# Fitting a helical minibinder to an F-box protein

A tryptophan, with its broad indole ring, is the most distinctive residue of this helical site on an F-box domain-containing protein from *Amborella trichopoda*. The binder is a 93-residue minibinder. Every structure and outcome here is computed, and none comes from a measurement.

Target sequence: MVAKCKQPFDCLPDEIIAQIMANSPSFEVFSVLKNTCKRFKGLSDDFLVLRRISKEVVVQSLWQEKKNKPISYLKRCADAGNPNAQYLMGMVITISLNFI

Starting design: DLQEEFDQIEINFRQGGDPKALIKKSKKLIIKAMKELIEKEKEKKEKEKKGESGKEIKKLEREISMLNFMIIMLLIMLILSIEELKELEAAAQ

This is the structural model for those sequences.
């Protein structure tokens, strides 16, 4: 008898894991999933995940980006169609004009 | 020191601090950071024009990058604090 899965998620397709990550109810849950293994960390950059993560997850993920990358991360989410990221990018641009 | 002021705003924001205070402090620090950014970019341009010191130019590039990061994150905290204030004012009616 051969075990098909040695870890809880080994048998799940990447698409299902991405759906689980995209539907994280909080950043704490998203972060735990993201840091589970290299497979999950890679999937956190999947198009579906970037498109559907909540405003909380988008904002909190910006704090974890390395220097000079918060605009790049926000843009990747916006390009995937994330409405929260699209809103934040628009507001950053609009409000920054008030300081020029 | 801009970094110390930024760190204090970040801590207060993450702890759910008073949005009126966060708006005021974020606006003030954005202005200070933008002024510093302008001066650093001017200094970099002058050093590039008069002579090439790779170490000094790279130091200025790192400082400019940090200032850009601070300004972006301050703008995001300002936006979210304005939204929080609007929610609190709506609930008070």
């Amino acid at each position: 008898m051969v075990a098909k899965c040695k870890q809880p998620f080994d048998c799940l397709p990447d698409e299902i894991i991405a759906q689980i990550m995209a539907n994280s109810p909080s950043f704490e849950v998203f972060s735990v999933l993201k840091n589970t293994c290299k497979r999950f960390k890679g999937l956190s950059d999947d198009f579906l995940v970037l498109r559907r993560i909540s405003k909380e997850v988008v904002v909190q993920s910006l704090w974890q980006e390395k220097k000079n990358k918060p605009i790049s991360y926000l843009k990747r989410c916006a390009d995937a169609g994330n409405p929260n990221a699209q809103y934040l990018m628009g507001m950053v641009i609009t409000i920054s004009l008030n300081f020029i | 020191d801009l970094q110390e002021e930024f760190d204090q705003i970040e801590i207060n924001f993450r702890q759910g601090g008073d949005p009126k205070a966060l708006i005021k402090k974020s606006k003030k620090l954005i202005i200070k950071a933008m002024k510093e950014l302008i001066e650093k970019e001017k200094e970099k341009k002058e050093k590039e024009k008069k002579g090439e010191s790779g170490k000094e130019i790279k130091k200025l590039e790192r400082e400019i990058s940090m200032l850009n990061f601070m300004i972006i994150m301050l703008l995001i905290m300002l936006i979210l604090s304005i939204e929080e204030l609007k929610e609190l004012e709506a609930a008070a009616q």

At the start, binder helix 1 meets that tryptophan, Trp63, helix 2 meets target Phe99, and helix 3 lies along a mostly hydrophobic surface that includes both. Each trial alters the working design, the best so far, and is compared with it.

## Trial 1

What do I72F and L75Q do together in helix 3?

Result: The pair is predicted to boost binding and enters the working design. Binder Ile72 touched only target Ile71, whereas Phe72 also reaches Leu62, Pro70, Leu74 and Val92, suggesting that the ring fills a hydrophobic hollow. Binder Gln75 keeps target Val92 and hydrogen-bonds to Ser96, but gives up leucine's packing against Ile95 and Phe99. Neither substitution can be credited alone.

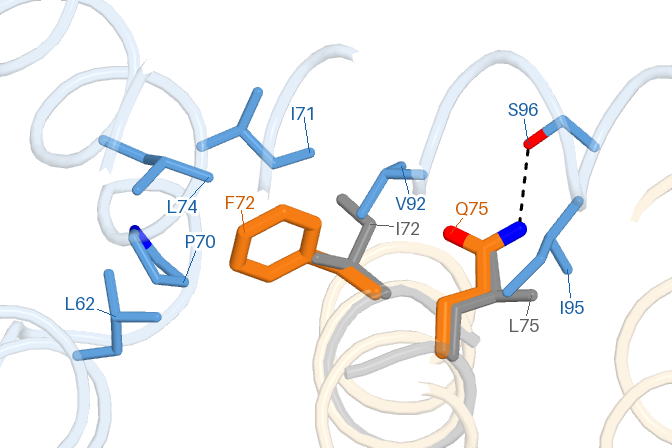
I72F and L75Q, with old side chains gray, new ones orange, and target residues including Leu62, Ile71, Val92 and Ser96 blue. Here and below, any dashes link polar atoms that lie close in one sampled model; some don't hold up in repeat predictions, and the text doesn't count them.

## Trial 2

How does shortening the new amide side chain, Q75N, affect the design?

Result: Predicted affinity decreases. Binder Asn75 still meets target Val92 but loses the hydrogen bond to Ser96, and binder Leu78 parts from target Ile95. Asparagine probably buries a polar group without reaching a partner for it.

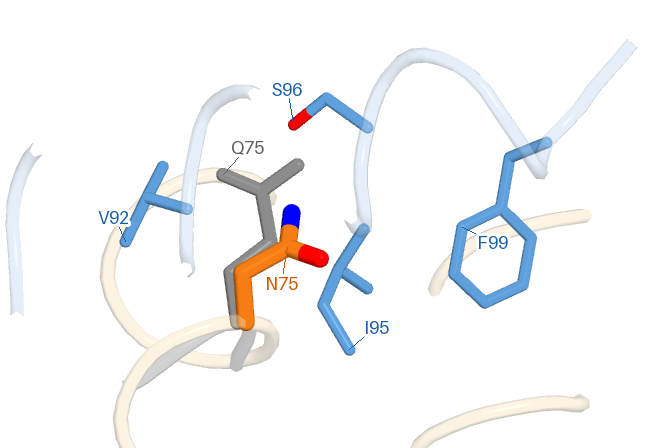
Q75N beside target Val92, Ile95, Ser96 and Phe99.

## Trial 3

What follows from F6I in helix 1?

Result: This substitution is predicted to be harmful. Either side chain touches target Trp63, but binder Arg14 now loses that tryptophan, and binder Phe69 and Phe72 lose target Pro70. The larger ring may help hold its neighbours in position.

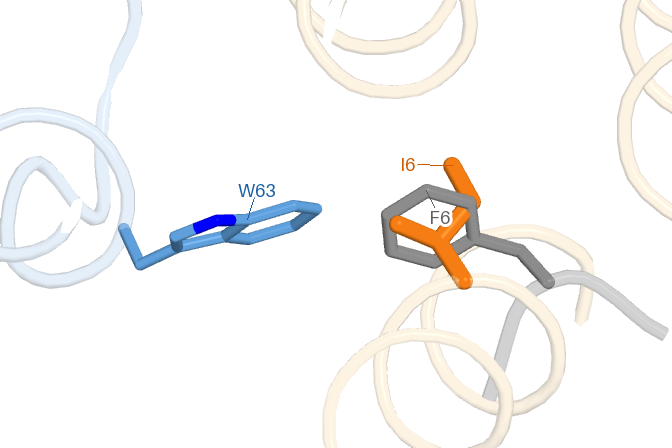
F6I beside target Trp63.

## Trial 4

How does the binder fare with K27L in helix 2 and M66P in helix 3?

Result: Together they are predicted to be severely damaging. Binder residue 27 stays against target Phe99, while Pro66 loses methionine's contact with target Lys67. Proline lacks a backbone amide hydrogen and may distort the helix, though either substitution could contribute.

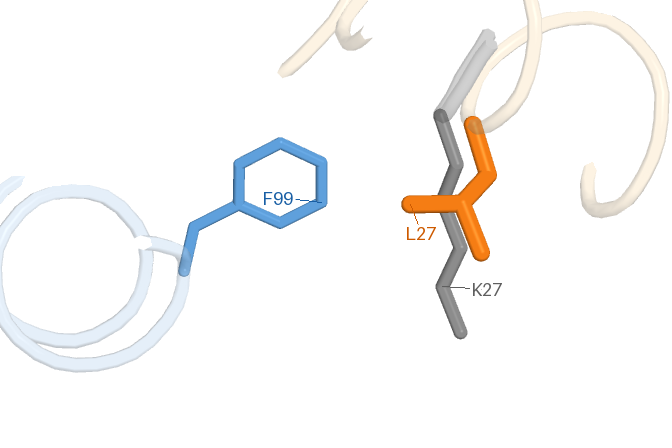
K27L beside target Phe99.

## Trial 5

What is the effect of S65G with L80R, both in helix 3?

Result: Predicted affinity decreases sharply. Binder Gly65 loses serine's hydrogen bond to target Asn68. Binder Arg80 trades leucine's hydrophobic contact with target Val59 for a salt bridge to Glu56, but also sits against the positive Lys55. Charge repulsion, lost packing and a more flexible helix are all plausible costs.

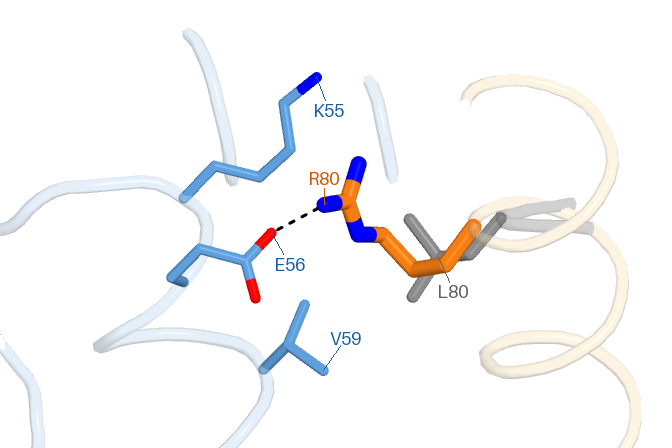
L80R among target Lys55, Glu56 and Val59.

## Trial 6

What happens when helix 3 takes L80F and E83Q?

Result: The combination is predicted to be highly deleterious, and the binder cannot be placed reliably. Previously, binder Leu80 met target Val59, while binder Glu83 formed a salt bridge with target Lys55 and a hydrogen bond with Tyr87. Added bulk and lost charge may both disturb this end of the interface.

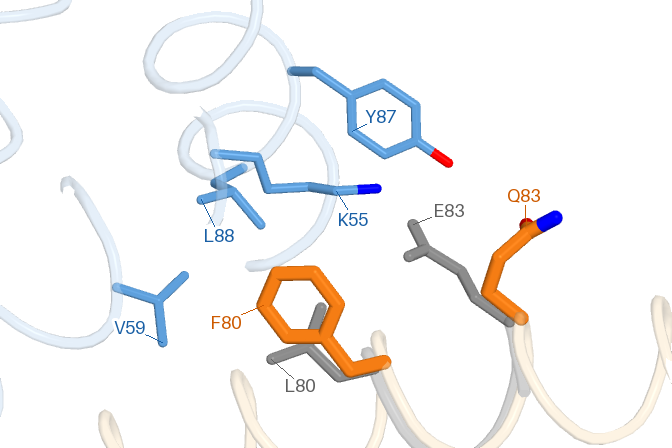
L80F and E83Q near target Lys55, Val59, Tyr87 and Leu88.

## Trial 7

What does E83A do by itself?

Result: It is predicted to diminish binding. Binder Ala83 makes no lasting contact, so the links to target Lys55 and Tyr87 disappear. This single substitution isolates the glutamate, whose charge and reach appear to suit that polar pair.

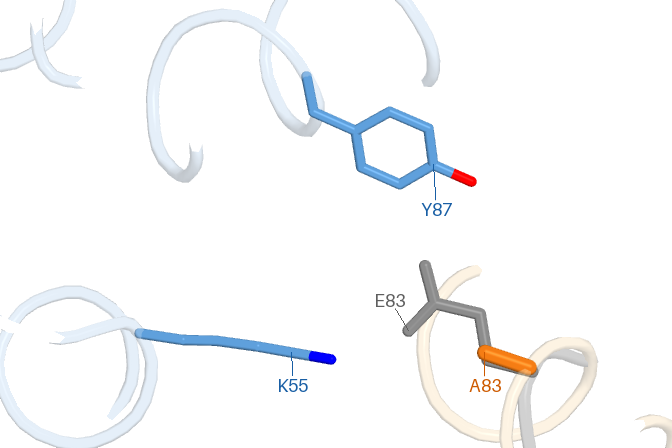
E83A opposite target Lys55 and Tyr87.

## Trial 8

How do S65A and F72I, both in helix 3, compare with the working design?

Result: They are predicted to be very harmful, leaving the binding mode uncertain. Alanine removes the hydroxyl that bonded to target Asn68, and isoleucine replaces the ring that reached target Leu62, Pro70, Ile71, Leu74 and Val92. An underfilled hollow would agree with trial 1, though position 72 is again not changed alone.

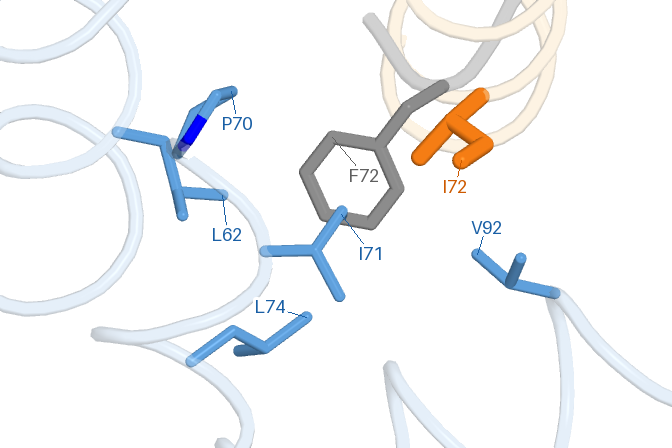
F72I among target Leu62, Pro70, Ile71, Leu74 and Val92.

## Trial 9

What comes of pairing M66R with E83N in helix 3?

Result: Predicted affinity decreases. Binder Arg66 loses the contact with target Lys67, and binder Asn83 only grazes target Tyr87, with no salt bridge to Lys55. Given trial 7, losing the carboxylate could be explanation enough.

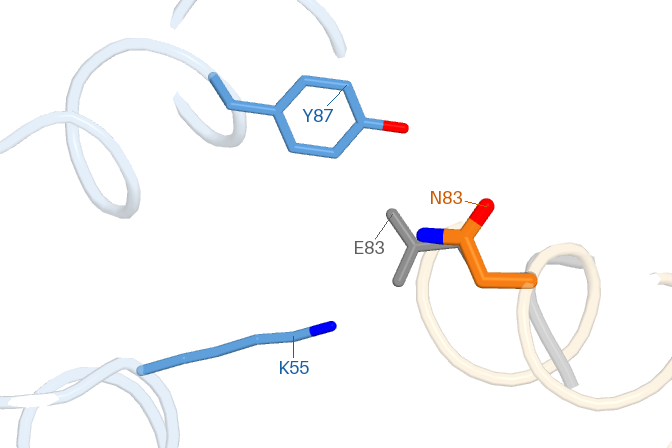
E83N opposite target Lys55 and Tyr87.

## Trial 10

What does adding a hydroxyl through F69Y do in helix 3?

Result: The substitution is predicted to be advantageous and is carried forward. The binder's ring stays on target Pro70 and exchanges Lys67 for Lys66. Tyrosine may suit this polar, lysine-lined edge, although no new hydrogen bond appears to explain the gain.

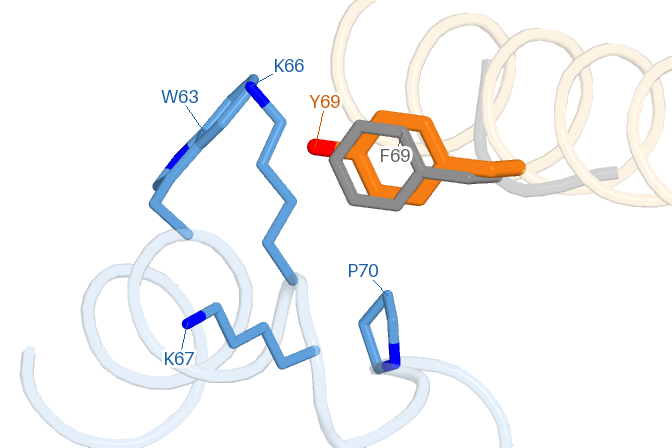
F69Y near target Trp63, Lys66, Lys67 and Pro70.

## Trial 11

How does K27L behave alone?

Result: It is predicted to diminish binding greatly. Binder Lys27 only brushed target Phe99, and leucine rests against it more fully. Elsewhere, binder Tyr69 gains target Lys67, and binder Glu83 loses its packing against target Tyr87. These small shifts do not explain so large a loss.

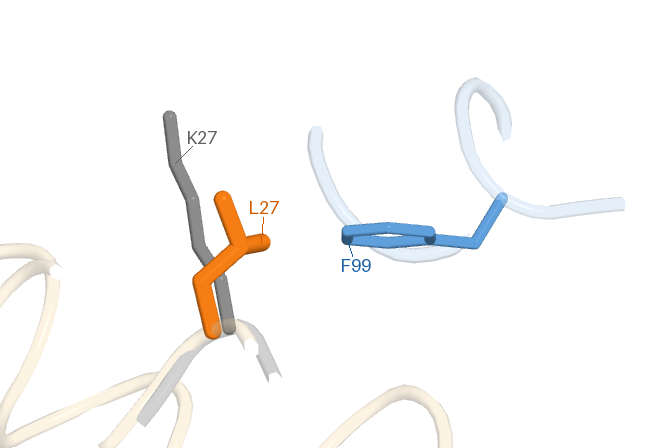
K27L next to target Phe99.

## Trial 12

What happens with R14K in helix 1 and Q75L in helix 3?

Result: Predicted affinity increases, and both join the working design. Binder Lys14 stays against target Trp63, which gains a hydrogen bond from binder Glu10. The restored binder Leu75 rests on target Val92 and Ser96, replacing glutamine's hydrogen bond with packing, while binder Leu78 shifts from target Ile95 to Phe99. The gain could arise at either site.

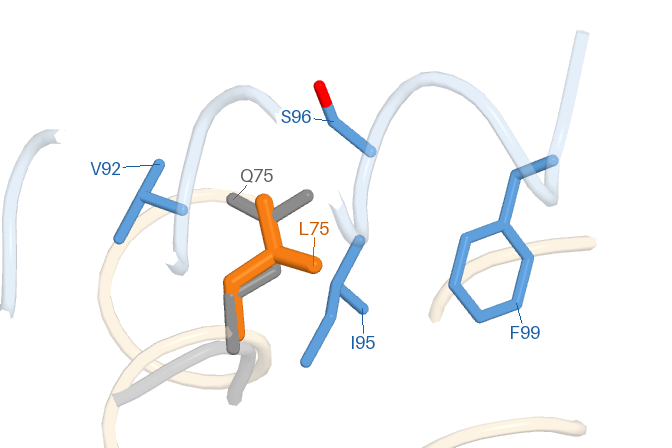
Q75L beside target Val92, Ile95, Ser96 and Phe99.

## Trial 13

How does the design respond to F72K with E83I?

Result: The pair is predicted to be severely damaging, and no dependable arrangement emerges. Lysine brings a charge to the position facing target Pro70, Ile71, Leu74 and Val92, while isoleucine cannot bond to target Lys55 or Tyr87. Each probably mismatches its surroundings.

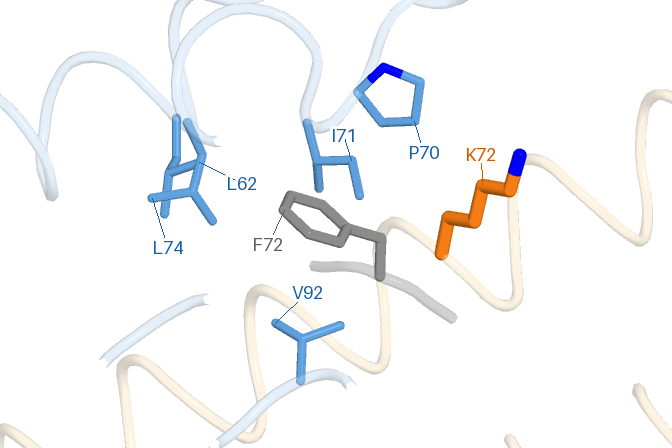
F72K among target Leu62, Pro70, Ile71, Leu74 and Val92.

## Trial 14

What does M34F change in helix 2?

Result: It is predicted to be neutral, and the working design keeps Met34. Both side chains contact target Phe99, which now also meets binder Leu75. Either hydrophobic residue seems adequate here.

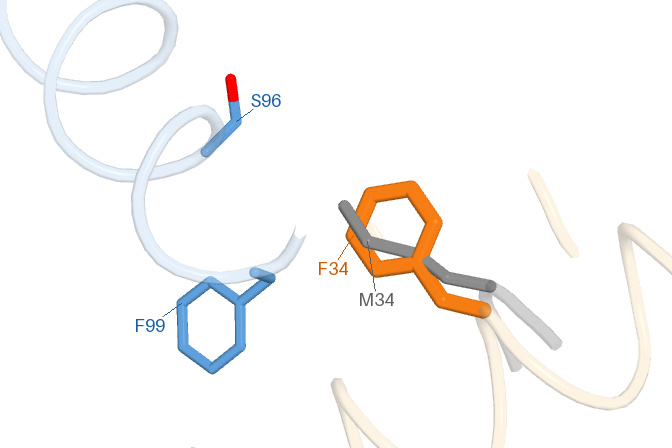
M34F near target Ser96 and Phe99.

## Trial 15

What follows from K14R in helix 1 together with I76T in helix 3?

Result: Predicted affinity decreases steeply, and the binder's placement becomes unclear. Binder Lys14 had touched target Trp63, and binder Ile76 target Leu62. Since earlier working designs accommodated Arg14, the smaller, more polar threonine is the likelier cause, though it is not tested alone.

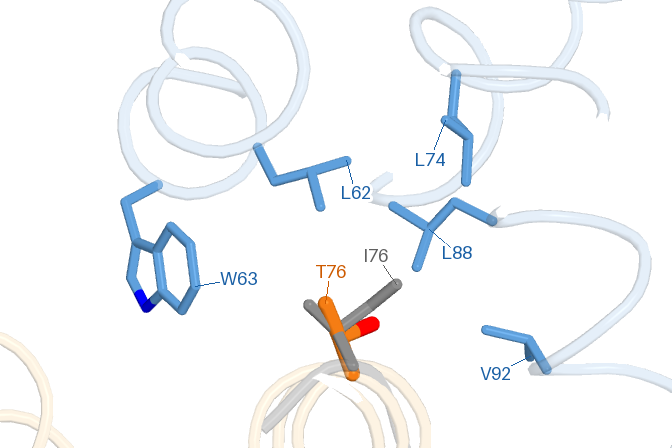
I76T among target Leu62, Trp63, Leu74, Leu88 and Val92.

## Trial 16

How do M66R and M77W work out in helix 3?

Result: They are predicted to be strongly deleterious, with no trustworthy model of the complex. Binder Met66 has no persistent contact in the working design, whereas Met77 lies against target Trp63. A rigid indole may crowd a space that flexible methionine fits, but arginine's share is unknown.

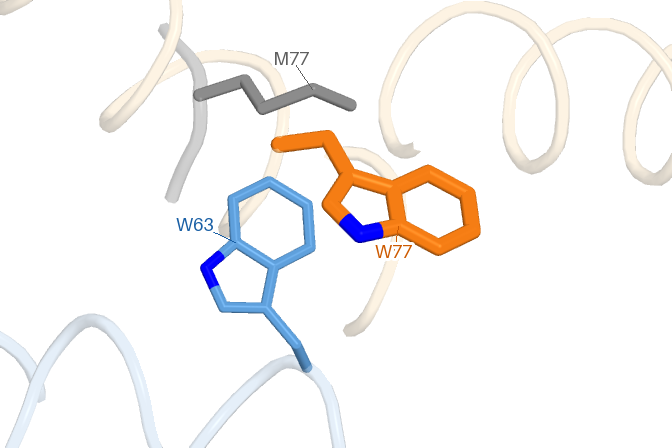
M77W beside target Trp63.

## Trial 17

What does K27L do now that the binder carries Lys14 and Leu75?

Result: It is again predicted to be harmful, though less severely. Both side chains meet target Phe99, but binder Leu78 loses that ring, and binder Leu75 moves from target Ser96 to Ile95. Binder Ser65 gains a hydrogen bond to target Asn68. These mixed changes offer no clear cause.

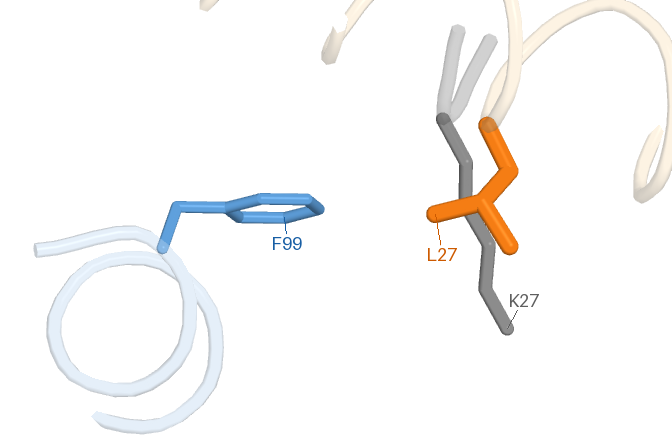
K27L alongside target Phe99.

## Trial 18

What if K27L is combined with E83K?

Result: This pairing is predicted to diminish binding drastically, and the complex cannot be modelled with confidence. Besides changing the binder residue beside target Phe99, it replaces the partner of target Lys55 with a like charge. Repulsion plausibly adds to the cost of K27L.

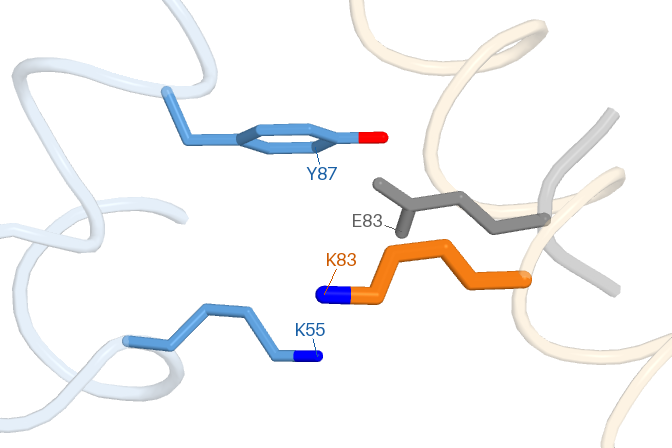
E83K opposite target Lys55 and Tyr87.

## Trial 19

What is the effect of R62K in helix 3?

Result: The substitution is predicted to be tolerated, with essentially no change, and is not kept. Neither binder side chain holds a contact with the target, and the positive charge is preserved, which probably explains the indifference.

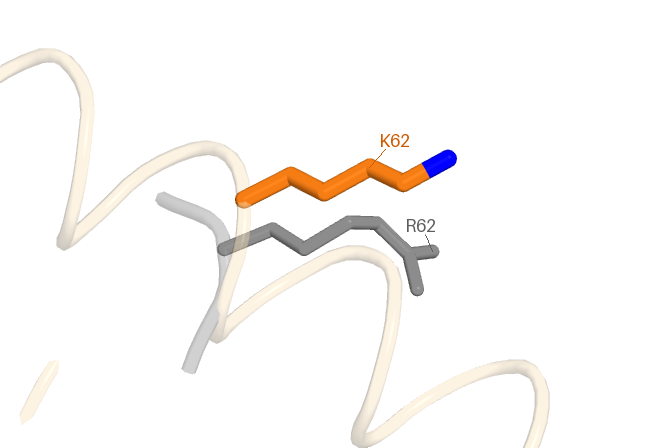
R62K, with no target residue close enough to be drawn.

## The final design and what the target wants

The best design is the one from trial 12: DLQEEFDQIEINFKQGGDPKALIKKSKKLIIKAMKELIEKEKEKKEKEKKGESGKEIKKLEREISMLNYMIFMLLIMLILSIEELKELEAAAQ

It differs from the start by R14K, F69Y and I72F, with position 75 back at leucine. Its predicted binding is far better than the starting design's, and its interface is modelled with confidence.

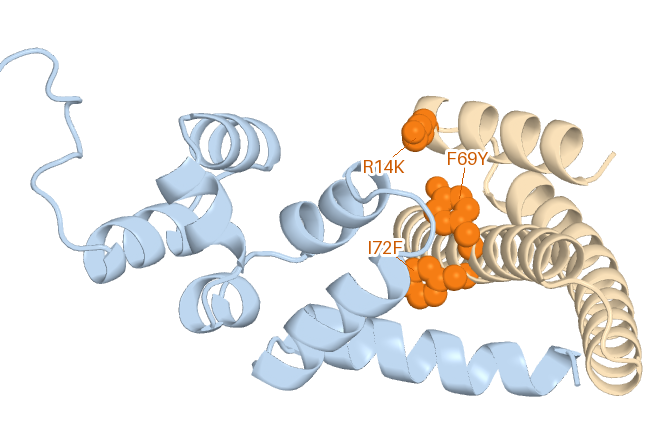
The final complex, with the target pale blue, the binder pale orange, and side chains that differ from the start as orange spheres.

The predictions favor a hydrophobic face on binder helix 3. At its centre, aromatic Phe72 fits among target Pro70, Ile71, Leu74 and Val92. Around it, the binder's aliphatic Leu75, Ile76, Ile79 and Leu80 cover target Ser96, Leu62, Met91 and Val59, respectively. Toward the edges, the predictions prefer tyrosine at binder position 69, against target Pro70, and glutamate at 83, paired with target Lys55 and Tyr87.

Two target rings carry much of the rest. Trp63 is surrounded by binder Phe13, Lys14, Met73 and Met77 and hydrogen-bonds to Glu10, with phenylalanine favored over isoleucine at nearby position 6. Target Phe99 meets binder Lys27, Ile30, Ile31, Leu78 and Met34, where phenylalanine serves about equally well.

The predictions argue most directly against leucine at binder position 27, asparagine at 75 and losing the acid at 83. On the less certain evidence of paired substitutions, they also disfavor a smaller or charged residue at 72, threonine at 76, bulkier residues at 77 or 80, and proline or glycine within helix 3.